The target was a Rieske domain-containing protein from an unclassified Caldivirga, possibly a single domain of it: MWIAILSSREVKRGRPYRVQRMGEDMVFWRDGDGKIMALRNYCPHRQALLSQGKVVNGLIQCPYHGFEFDGAGNVVHVPAMGRSQKPPSYLKAKSYTLYEQYGIVWMWYGPGQPEAPPKFFDDLKEGIL

The starting binder was a 124-residue nanobody: EVQLVESGGGLVQPGGSLRLSCAASGRTSSTFFKGWYRQAPGKGRELVAGIFVEFDVTGYADSVKGRFTISRDNAKNTLYLQMNSLRPEDTAVYYCAFILSLFGPGGVANVDYWGQGTLVTVSS

This is the structural model for those sequences.
């Protein structure tokens, strides 16, 4: 099911935002285009809190060894390896399926494939929130 | 059960103001979204303004931004719509609406409770 997890204004550009809700410890941030992203708040390398890191070039950077993750939870950059080398594929953080509409961040919660994103007003012909 | 009663409609000149009220009675603790809708003659019902209750996030249709303000008084269980700089095209029956469940079947939110409506006429 889709749940309303945050207001959009709580997640600023350029910094991580920690959320503990639904028994999940999560970190939210925005990429370079402003798109909302979230991961489980633990780096898979050494269990450091990702929320204590930085947002670098739209990626979240772990504070311990600087591993940089995309919104899918893949390591895309490791500082010691340089930008041109492929990082280890086995290091993957848990990611979440998100949808942002109406000034609200929505998160898919539950097993299976996500249903279509919320369309609160699909039965209304001309209403826009 | 929730019952919604609107008041404050009437006849007003262009550029005038009105404040609509929606008094709610009954169980209110599970309401997710509260909104004002309107229906002009011969047209469909459209969302004008809304509040996502948990986050206190407000939103407005483009046609009313800057002129209308939605607010609420939780102690009185009342939803308000302050309408300023009214125009003839704002003429409509205005409805208060509550959505209890975030999603209905197929991921579409359905209004659970409607008020009976209050007529706003903007005319010279």
């Amino acid at each position: 099911m889709w749940i309303a997890i945050l207001s959009s204004r709580e997640v600023k550009r350029g910094r991580p935002y920690r959320v503990q809700r639904m028994g999940e410890d999560m970190v939210f941030w925005r990429d370079g285009d402003g798109k909302i992203m979230a991961l489980r708040n633990y780096c898979p390398h050494r269990q450091a809190l990702l929320s204590q890191g930085k947002v670098v070039n739209g990626l979240i950077q772990c504070p311990y060894h600087g591993f940089e993750f995309d919104g899918a939870g893949n390591v895309v950059h490791v500082p010691a390896m340089g930008r041109s080398q492929k990082p280890p594929s086995y290091l993957k953080a848990k990611s979440y399926t998100l949808y942002e509409q109406y000034g609200i961040v929505w998160m898919w919660y539950g097993p299976g494939q996500p249903e279509a994103p919320p369309k609160f007003f699909d039965d209304l012909k001309e209403g826009i929130l | 059960e929730v019952q919604l009663v609107e008041s404050g409609g009437g006849l007003v000149q262009p550029g005038g103001s009105l404040r609509l009220s929606c008094a709610a009675s009954g169980r209110t603790s599970s309401t997710f979204f509260k909104g004002w809708y309107r229906q002009a003659p011969g047209k469909g019902r459209e969302l004008v303004a809304g509040i996502f209750v948990e986050f206190d996030v407000t939103g407005y249709a483009d046609s009313v931004k800057g002129r209308f303000t939605i607010s609420r008084d939780n102690a009185k269980n009342t939803l308000y719509l302050q309408m300023n700089s009214l125009r003839p095209e704002d003429t409509a029956v205005y409805y208060c609406a509550f959505i209890l469940s975030l999603f209905g079947p197929g991921g579409v939110a359905n209004v659970d409770y409607w008020g009976q409506g209050t007529l706003v006429t903007v005319s010279s």

The site included the target's N-terminal residues, the stretch from Tyr102 to Trp106, and a loop from Pro118 to Asp123. Numbering is sequential along each chain, without an antibody scheme. All structures were predicted, and all binding changes were computed from them rather than measured.

## Trial 1: positions 52, 108 and 109

The substitutions were phenylalanine 52 to leucine in the binder's CDR2 loop, with valine 108 to phenylalanine and alanine 109 to aspartate in CDR3. The starting design had no reliable placement on the target, so its contacts were unknown. Computed binding went down. The variant could not be placed either, leaving the drop unexplained.

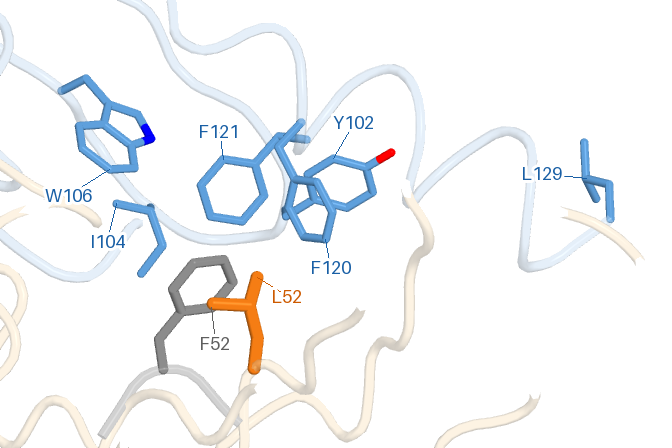
Phenylalanine 52 to leucine, with the old side chain gray, the new one orange, and target residues including Trp106 and Phe120 blue. Throughout, dashed lines are the polar contacts of just the one model drawn; the text goes by what most predictions agree on, which may be fewer bonds.

## Trial 2: positions 33 and 52

Phenylalanine 52 to leucine returned, joined by phenylalanine 33 to glutamate in CDR1, both with unknown starting contacts. Computed binding stayed about level. The pose remained uncertain, and the starting sequence continued as the working design.

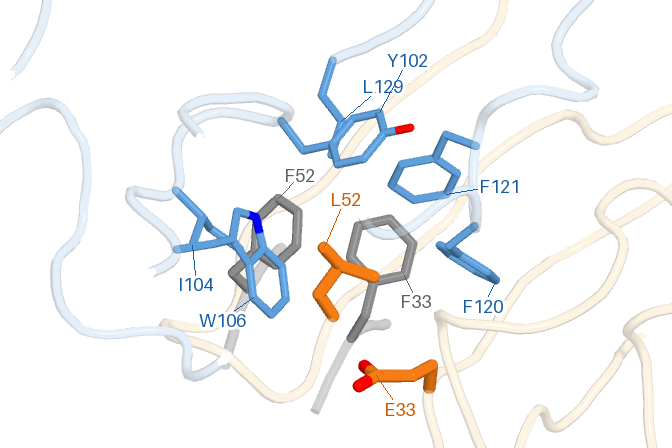
Phenylalanine 52 to leucine and phenylalanine 33 to glutamate, with target Trp106, Phe120 and Phe121.

## Trial 3: positions 33 and 109

This trial paired phenylalanine 33 to isoleucine with alanine 109 to glutamate, again without known contacts. The modelled interaction got weaker, and no dependable pose emerged to explain why.

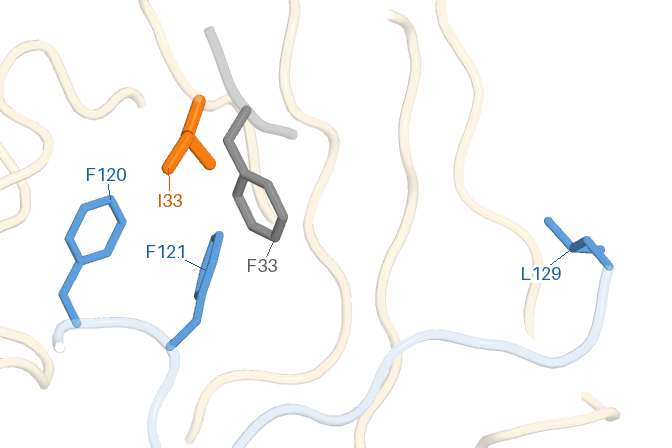
Phenylalanine 33 to isoleucine, with target Phe120, Phe121 and Leu129.

## Trial 4: positions 57 and 103

Valine 57 to isoleucine in CDR2 accompanied phenylalanine 103 to serine in CDR3. Neither old residue had known partners. Computed binding went up, and this became the working design. Ile57 grazed target Ser7, Tyr102, Gly103 and Ile104, while Ser103 made no consistent contact. Either the added methylene or the removal of a bulky ring may have helped.

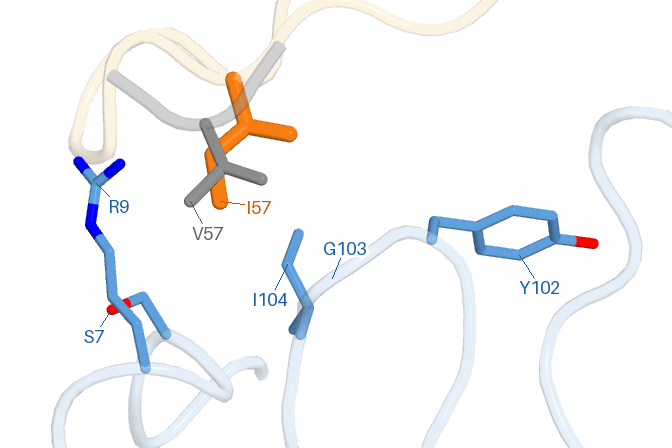
Valine 57 to isoleucine, with target Ser7, Tyr102, Gly103 and Ile104.

## Trial 5: positions 33 and 50

Next came phenylalanine 33 to leucine and glycine 50 to aspartate. Phe33 had rested against target Phe120, and Gly50 had brushed target Phe121. Computed binding went down sharply, and the binder lost its defined pose. A charge beside this aromatic patch may have been costly, as may the missing ring.

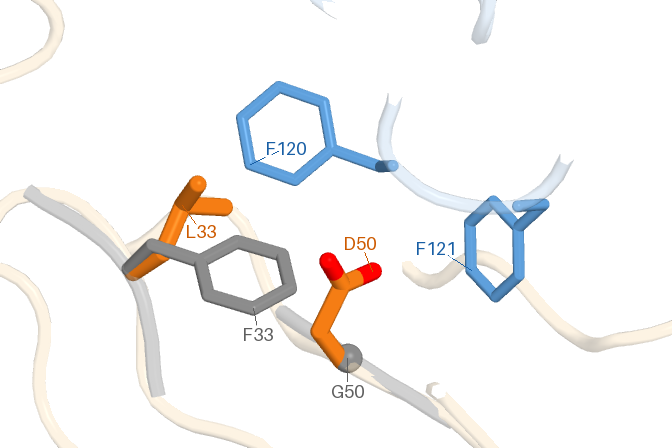
Phenylalanine 33 to leucine and glycine 50 to aspartate, overlaid on the earlier pose with target Phe120 and Phe121.

## Trial 6: positions 50 and 57

Glycine 50 to proline and isoleucine 57 to phenylalanine altered light contacts, the first with target Phe121 and the second with target Ser7 and Tyr102 through Ile104. The modelled interaction got much weaker. No reliable pose remained, perhaps because proline distorted the backbone or phenylalanine needed too much room.

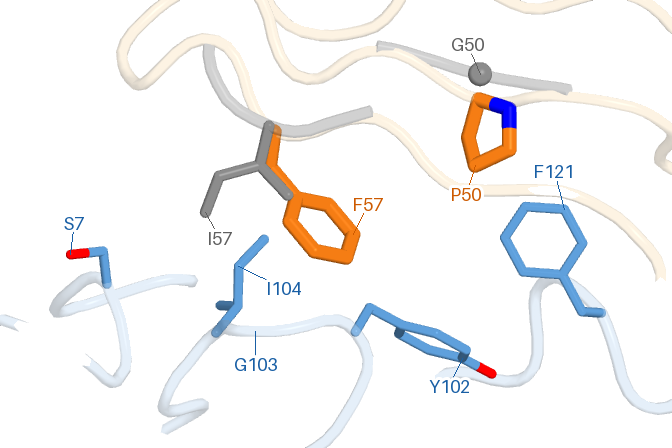
Isoleucine 57 to phenylalanine and glycine 50 to proline, overlaid on the earlier pose with target Ser7, Tyr102 and Phe121.

## Trial 7: positions 105 and 106

CDR3 received proline 105 to glutamate and glycine 106 to proline. Pro105 had shared a backbone hydrogen bond with target Lys119, while Gly106 had skimmed target Lys119 and Phe120. Computed binding went down. In a shifted pose, Pro106 met target Phe120 and binder Leu102 reached target Ile3, but Glu105 found no steady partner and binder Phe33 left Phe120. Relocating the rigid proline probably reshaped the loop.

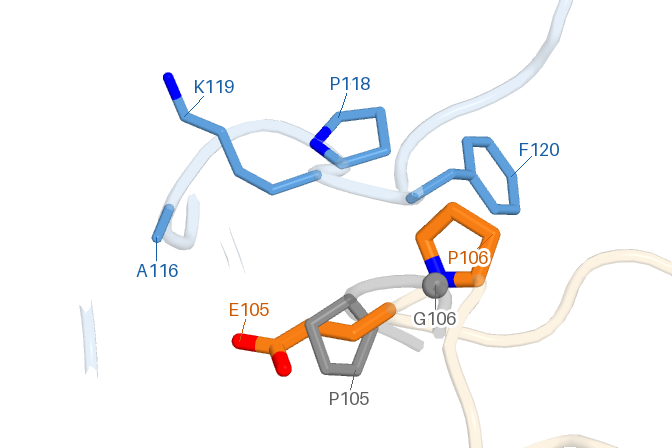
Glycine 106 to proline and proline 105 to glutamate, with target Pro118, Lys119 and Phe120.

## Trial 8: positions 54 and 107

The substitutions were glutamate 54 to aspartate and glycine 107 to aspartate. Glu54 had formed a salt bridge with target Arg21, and Gly107 had lightly touched target Lys119 and Phe120. The modelled interaction became far weaker, and the pose uncertain. The shorter acid may have fallen short of Arg21, or CDR3 may have needed glycine's flexibility.

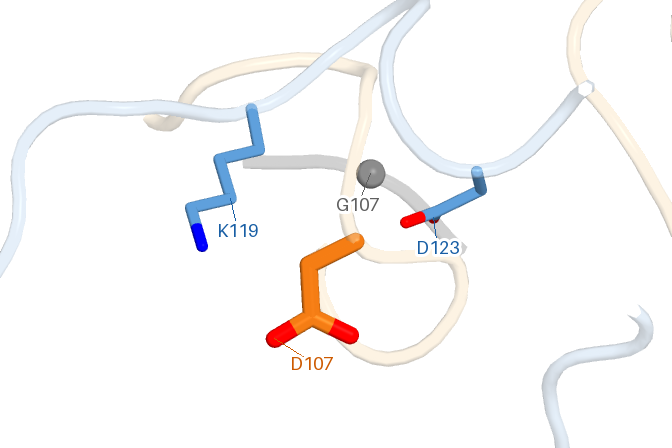
Glycine 107 to aspartate, overlaid on the earlier pose with target Lys119 and Asp123.

## Trial 9: positions 32 and 106

Phenylalanine 32 to methionine came with glycine 106 to tryptophan. Phe32 had lain against target Ala4 and Trp106, while Gly106 had just reached target Lys119 and Phe120. Computed binding went down, with no trustworthy pose. Lost aromatic packing and crowding by the new tryptophan were both plausible causes.

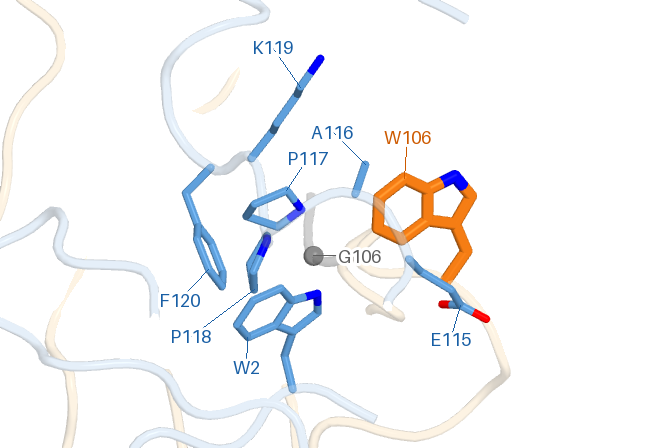
Glycine 106 to tryptophan, overlaid on the earlier pose with target Trp2 and Glu115 through Phe120.

## Trial 10: positions 59 and 102

This trial combined glycine 59 to valine with leucine 102 to asparagine. Gly59 had grazed target Phe121, and Leu102 had pressed against target Trp106 and Pro118. The modelled interaction got much stronger, and both substitutions entered the working design.

The pose shifted. Val59 nestled against target Tyr102 and Phe121, and binder Ala61 also met Phe121. Binder Asn102 and Gly104 made backbone-to-backbone hydrogen bonds with target Ala4 and Trp2, respectively, while Ser103 lay against target Met1. Valine probably filled a hydrophobic gap as CDR3 paired with the target's first strand, though neither substitution was tested alone.

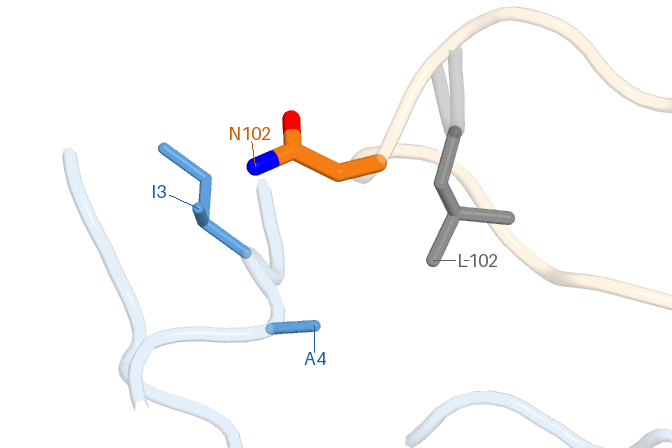
Leucine 102 to asparagine, with target Ile3 and Ala4 and the old binder overlaid on the new pose.

## Trial 11: positions 33 and 55

Phenylalanine 33 to histidine accompanied phenylalanine 55 to leucine. Phe33 had contacted target Phe120. Phe55 had covered target Ala4 through Ser7 and Ile104, its backbone hydrogen-bonding to target Arg9. Computed binding went down steeply, and the pose became unreliable. Histidine is more polar and leucine smaller, so either could have eroded hydrophobic packing.

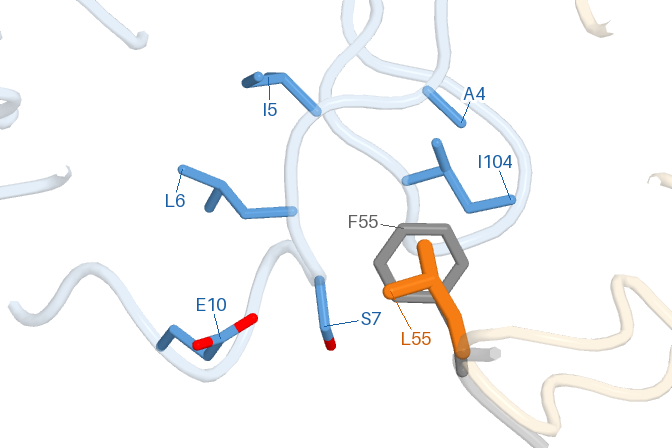
Phenylalanine 55 to leucine, with target Ala4 through Ser7 and Ile104.

## Trial 12: positions 52 and 104

The substitutions were phenylalanine 52 to glutamate and glycine 104 to alanine. Phe52 had sat among target Tyr102, Ile104, Trp106 and Phe120, and Gly104 had hydrogen-bonded to target Trp2's backbone. The modelled interaction got far weaker, leaving no clear pose. A carboxylate likely suited that hydrophobic cluster poorly, although alanine could also have disturbed the backbone pairing.

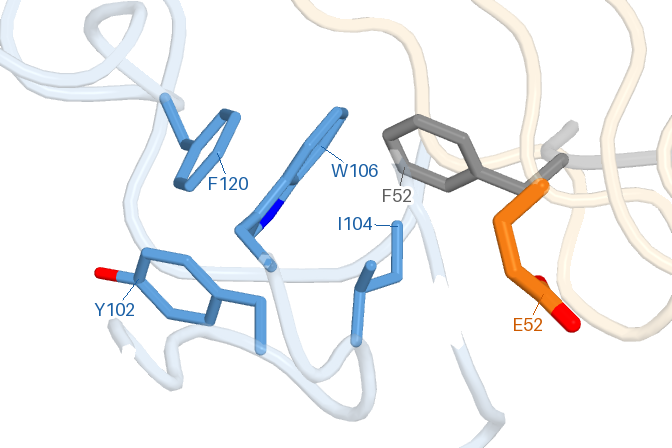
Phenylalanine 52 to glutamate, with target Tyr102, Ile104, Trp106 and Phe120.

## Trial 13: positions 52 and 59

Phenylalanine 52 to aspartate was paired with valine 59 to histidine. Phe52 had occupied that same cluster, with Val59 against target Tyr102 and Phe121. Computed binding went down by a wide margin, and the binder could not be placed reliably. Both acids at position 52 had now accompanied large losses, suggesting a penalty for burying charge, though neither was isolated.

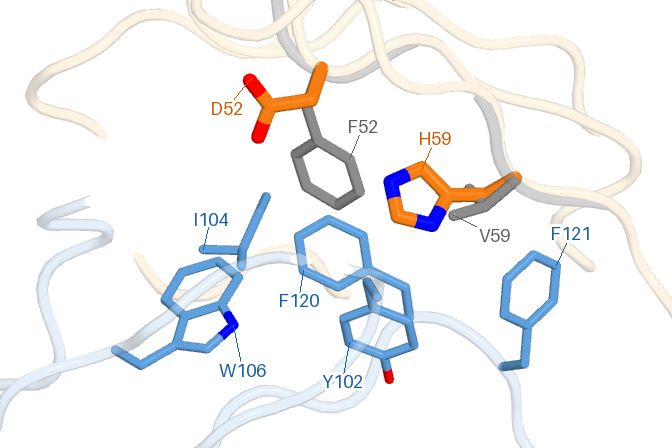
Phenylalanine 52 to aspartate and valine 59 to histidine, overlaid on the earlier pose with target Tyr102, Trp106, Phe120 and Phe121.

## Trial 14: positions 55, 103 and 105

Phenylalanine 55 to tryptophan came with serine 103 to asparagine and proline 105 to asparagine. Phe55 had covered target Ala4 through Ser7 and Ile104, Ser103 had met target Met1, and Pro105 had hydrogen-bonded to target Lys119's backbone. Computed binding went up, and all three were carried forward.

Trp55 kept the same packing partners but lost the backbone hydrogen bond to target Arg9. Both new asparagines made only glancing contacts. Binder Asn102 now lay against target Ile3 and Ala4, bonding to Ala4's backbone through its side chain instead. Binder Ile57 lost its packing with target Gly103, and binder Gly107 its backbone bond to target Lys119. The broader ring or the resettled CDR3 may have outweighed these losses.

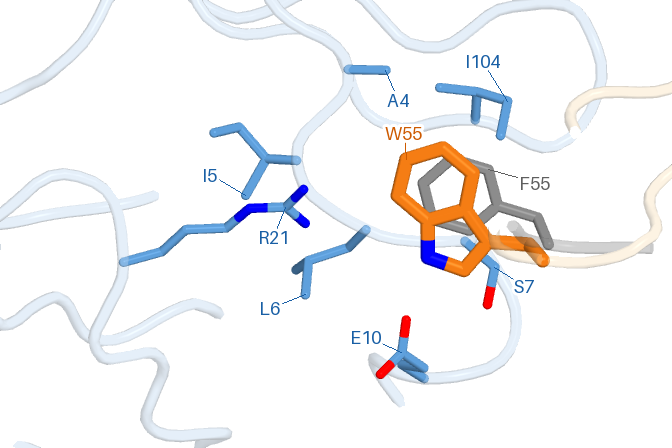
Phenylalanine 55 to tryptophan, with target Ala4 through Ser7, Arg21 and Ile104.

## Trial 15: positions 32 and 106

Next were phenylalanine 32 to threonine and glycine 106 to valine. Phe32 had leaned on target Ala4 and Trp106, and Gly106 had shared a backbone hydrogen bond with target Lys119. The modelled interaction became much weaker, with no dependable pose. Threonine may have been too small to replace the ring, or branched valine may have strained the loop.

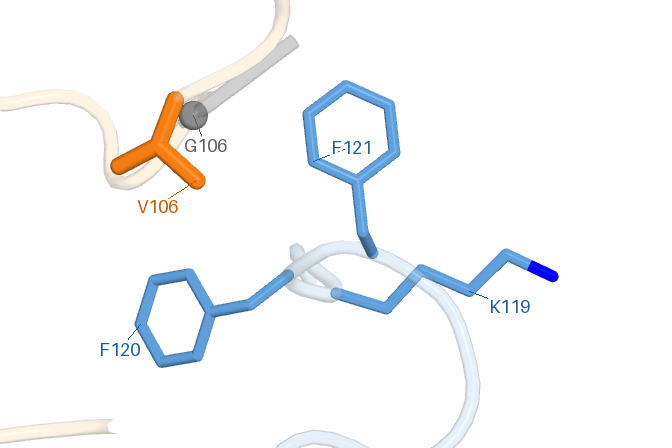
Glycine 106 to valine, with target Lys119, Phe120 and Phe121.

## Trial 16: positions 59, 103 and 104

The substitutions were valine 59 to methionine, asparagine 103 to methionine and glycine 104 to isoleucine. Val59 had contacted target Tyr102 and Phe121, Asn103 had brushed target Met1 and Trp2, and Gly104 had hydrogen-bonded to the backbones of target Trp2 and Lys119. Computed binding went down.

Met59 added target Phe120, Met103 lay against target Met1 and Ile3, and binder Ile104 met target Trp106 and Phe120. Binder Asn102 regained its backbone-to-backbone bond with target Ala4, but position 104 lost both hydrogen bonds, and binder Phe32, Phe52 and Asn102 each lost a packing partner. The new hydrophobic contacts apparently did not repay what they displaced.

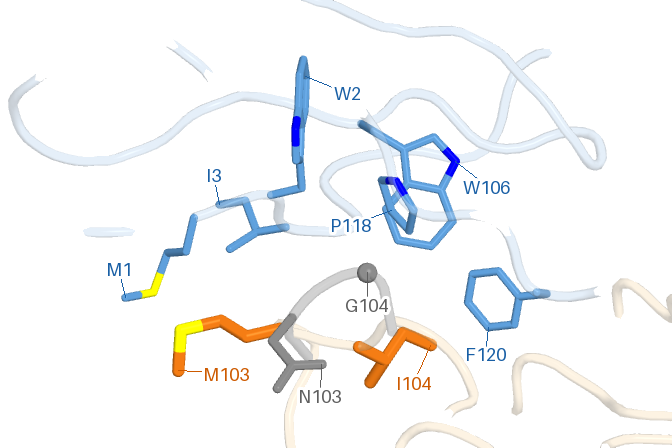
Glycine 104 to isoleucine and asparagine 103 to methionine, with target Met1, Ile3, Trp106 and Phe120.

## The resulting design

The best design came from trial 14, with predicted binding far stronger than at the start: EVQLVESGGGLVQPGGSLRLSCAASGRTSSTFFKGWYRQAPGKGRELVAGIFVEWDITVYADSVKGRFTISRDNAKNTLYLQMNSLRPEDTAVYYCAFILSNNGNGGVANVDYWGQGTLVTVSS

It differed from the starting binder at Trp55, Ile57, Val59, Asn102, Asn103 and Asn105, and its interface was predicted with confidence.

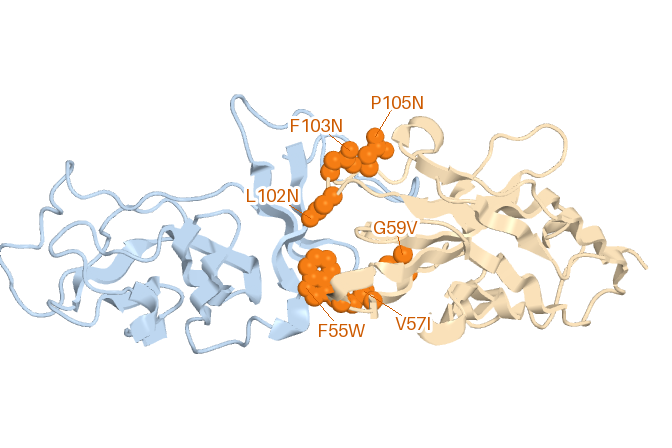
The final complex, with the target pale blue, the binder pale orange, and side chains that differ from the start as orange spheres.

The predictions favored aromatic binder residues at 32, 33, 52 and 55, covering the target's first strand and its Tyr102, Ile104, Trp106 and Phe120. Aliphatic side chains at binder 57 and 59 extended this surface, with framework Leu47 and Ala61 against target Phe121. On the polar side, binder Glu54 paired with target Arg21, binder Asn102 bonded to target Ala4, and the binder's glycines at 104 and 106 both bonded to target Lys119's backbone, the former also to target Trp2.

Because substitutions always came in groups, lessons about single positions remained inferences. With that caution, the predictions favored keeping the aromatic rings and avoiding acids at binder 50 and 52, a shorter acid at 54, and added bulk at the CDR3 glycines 104, 106 and 107.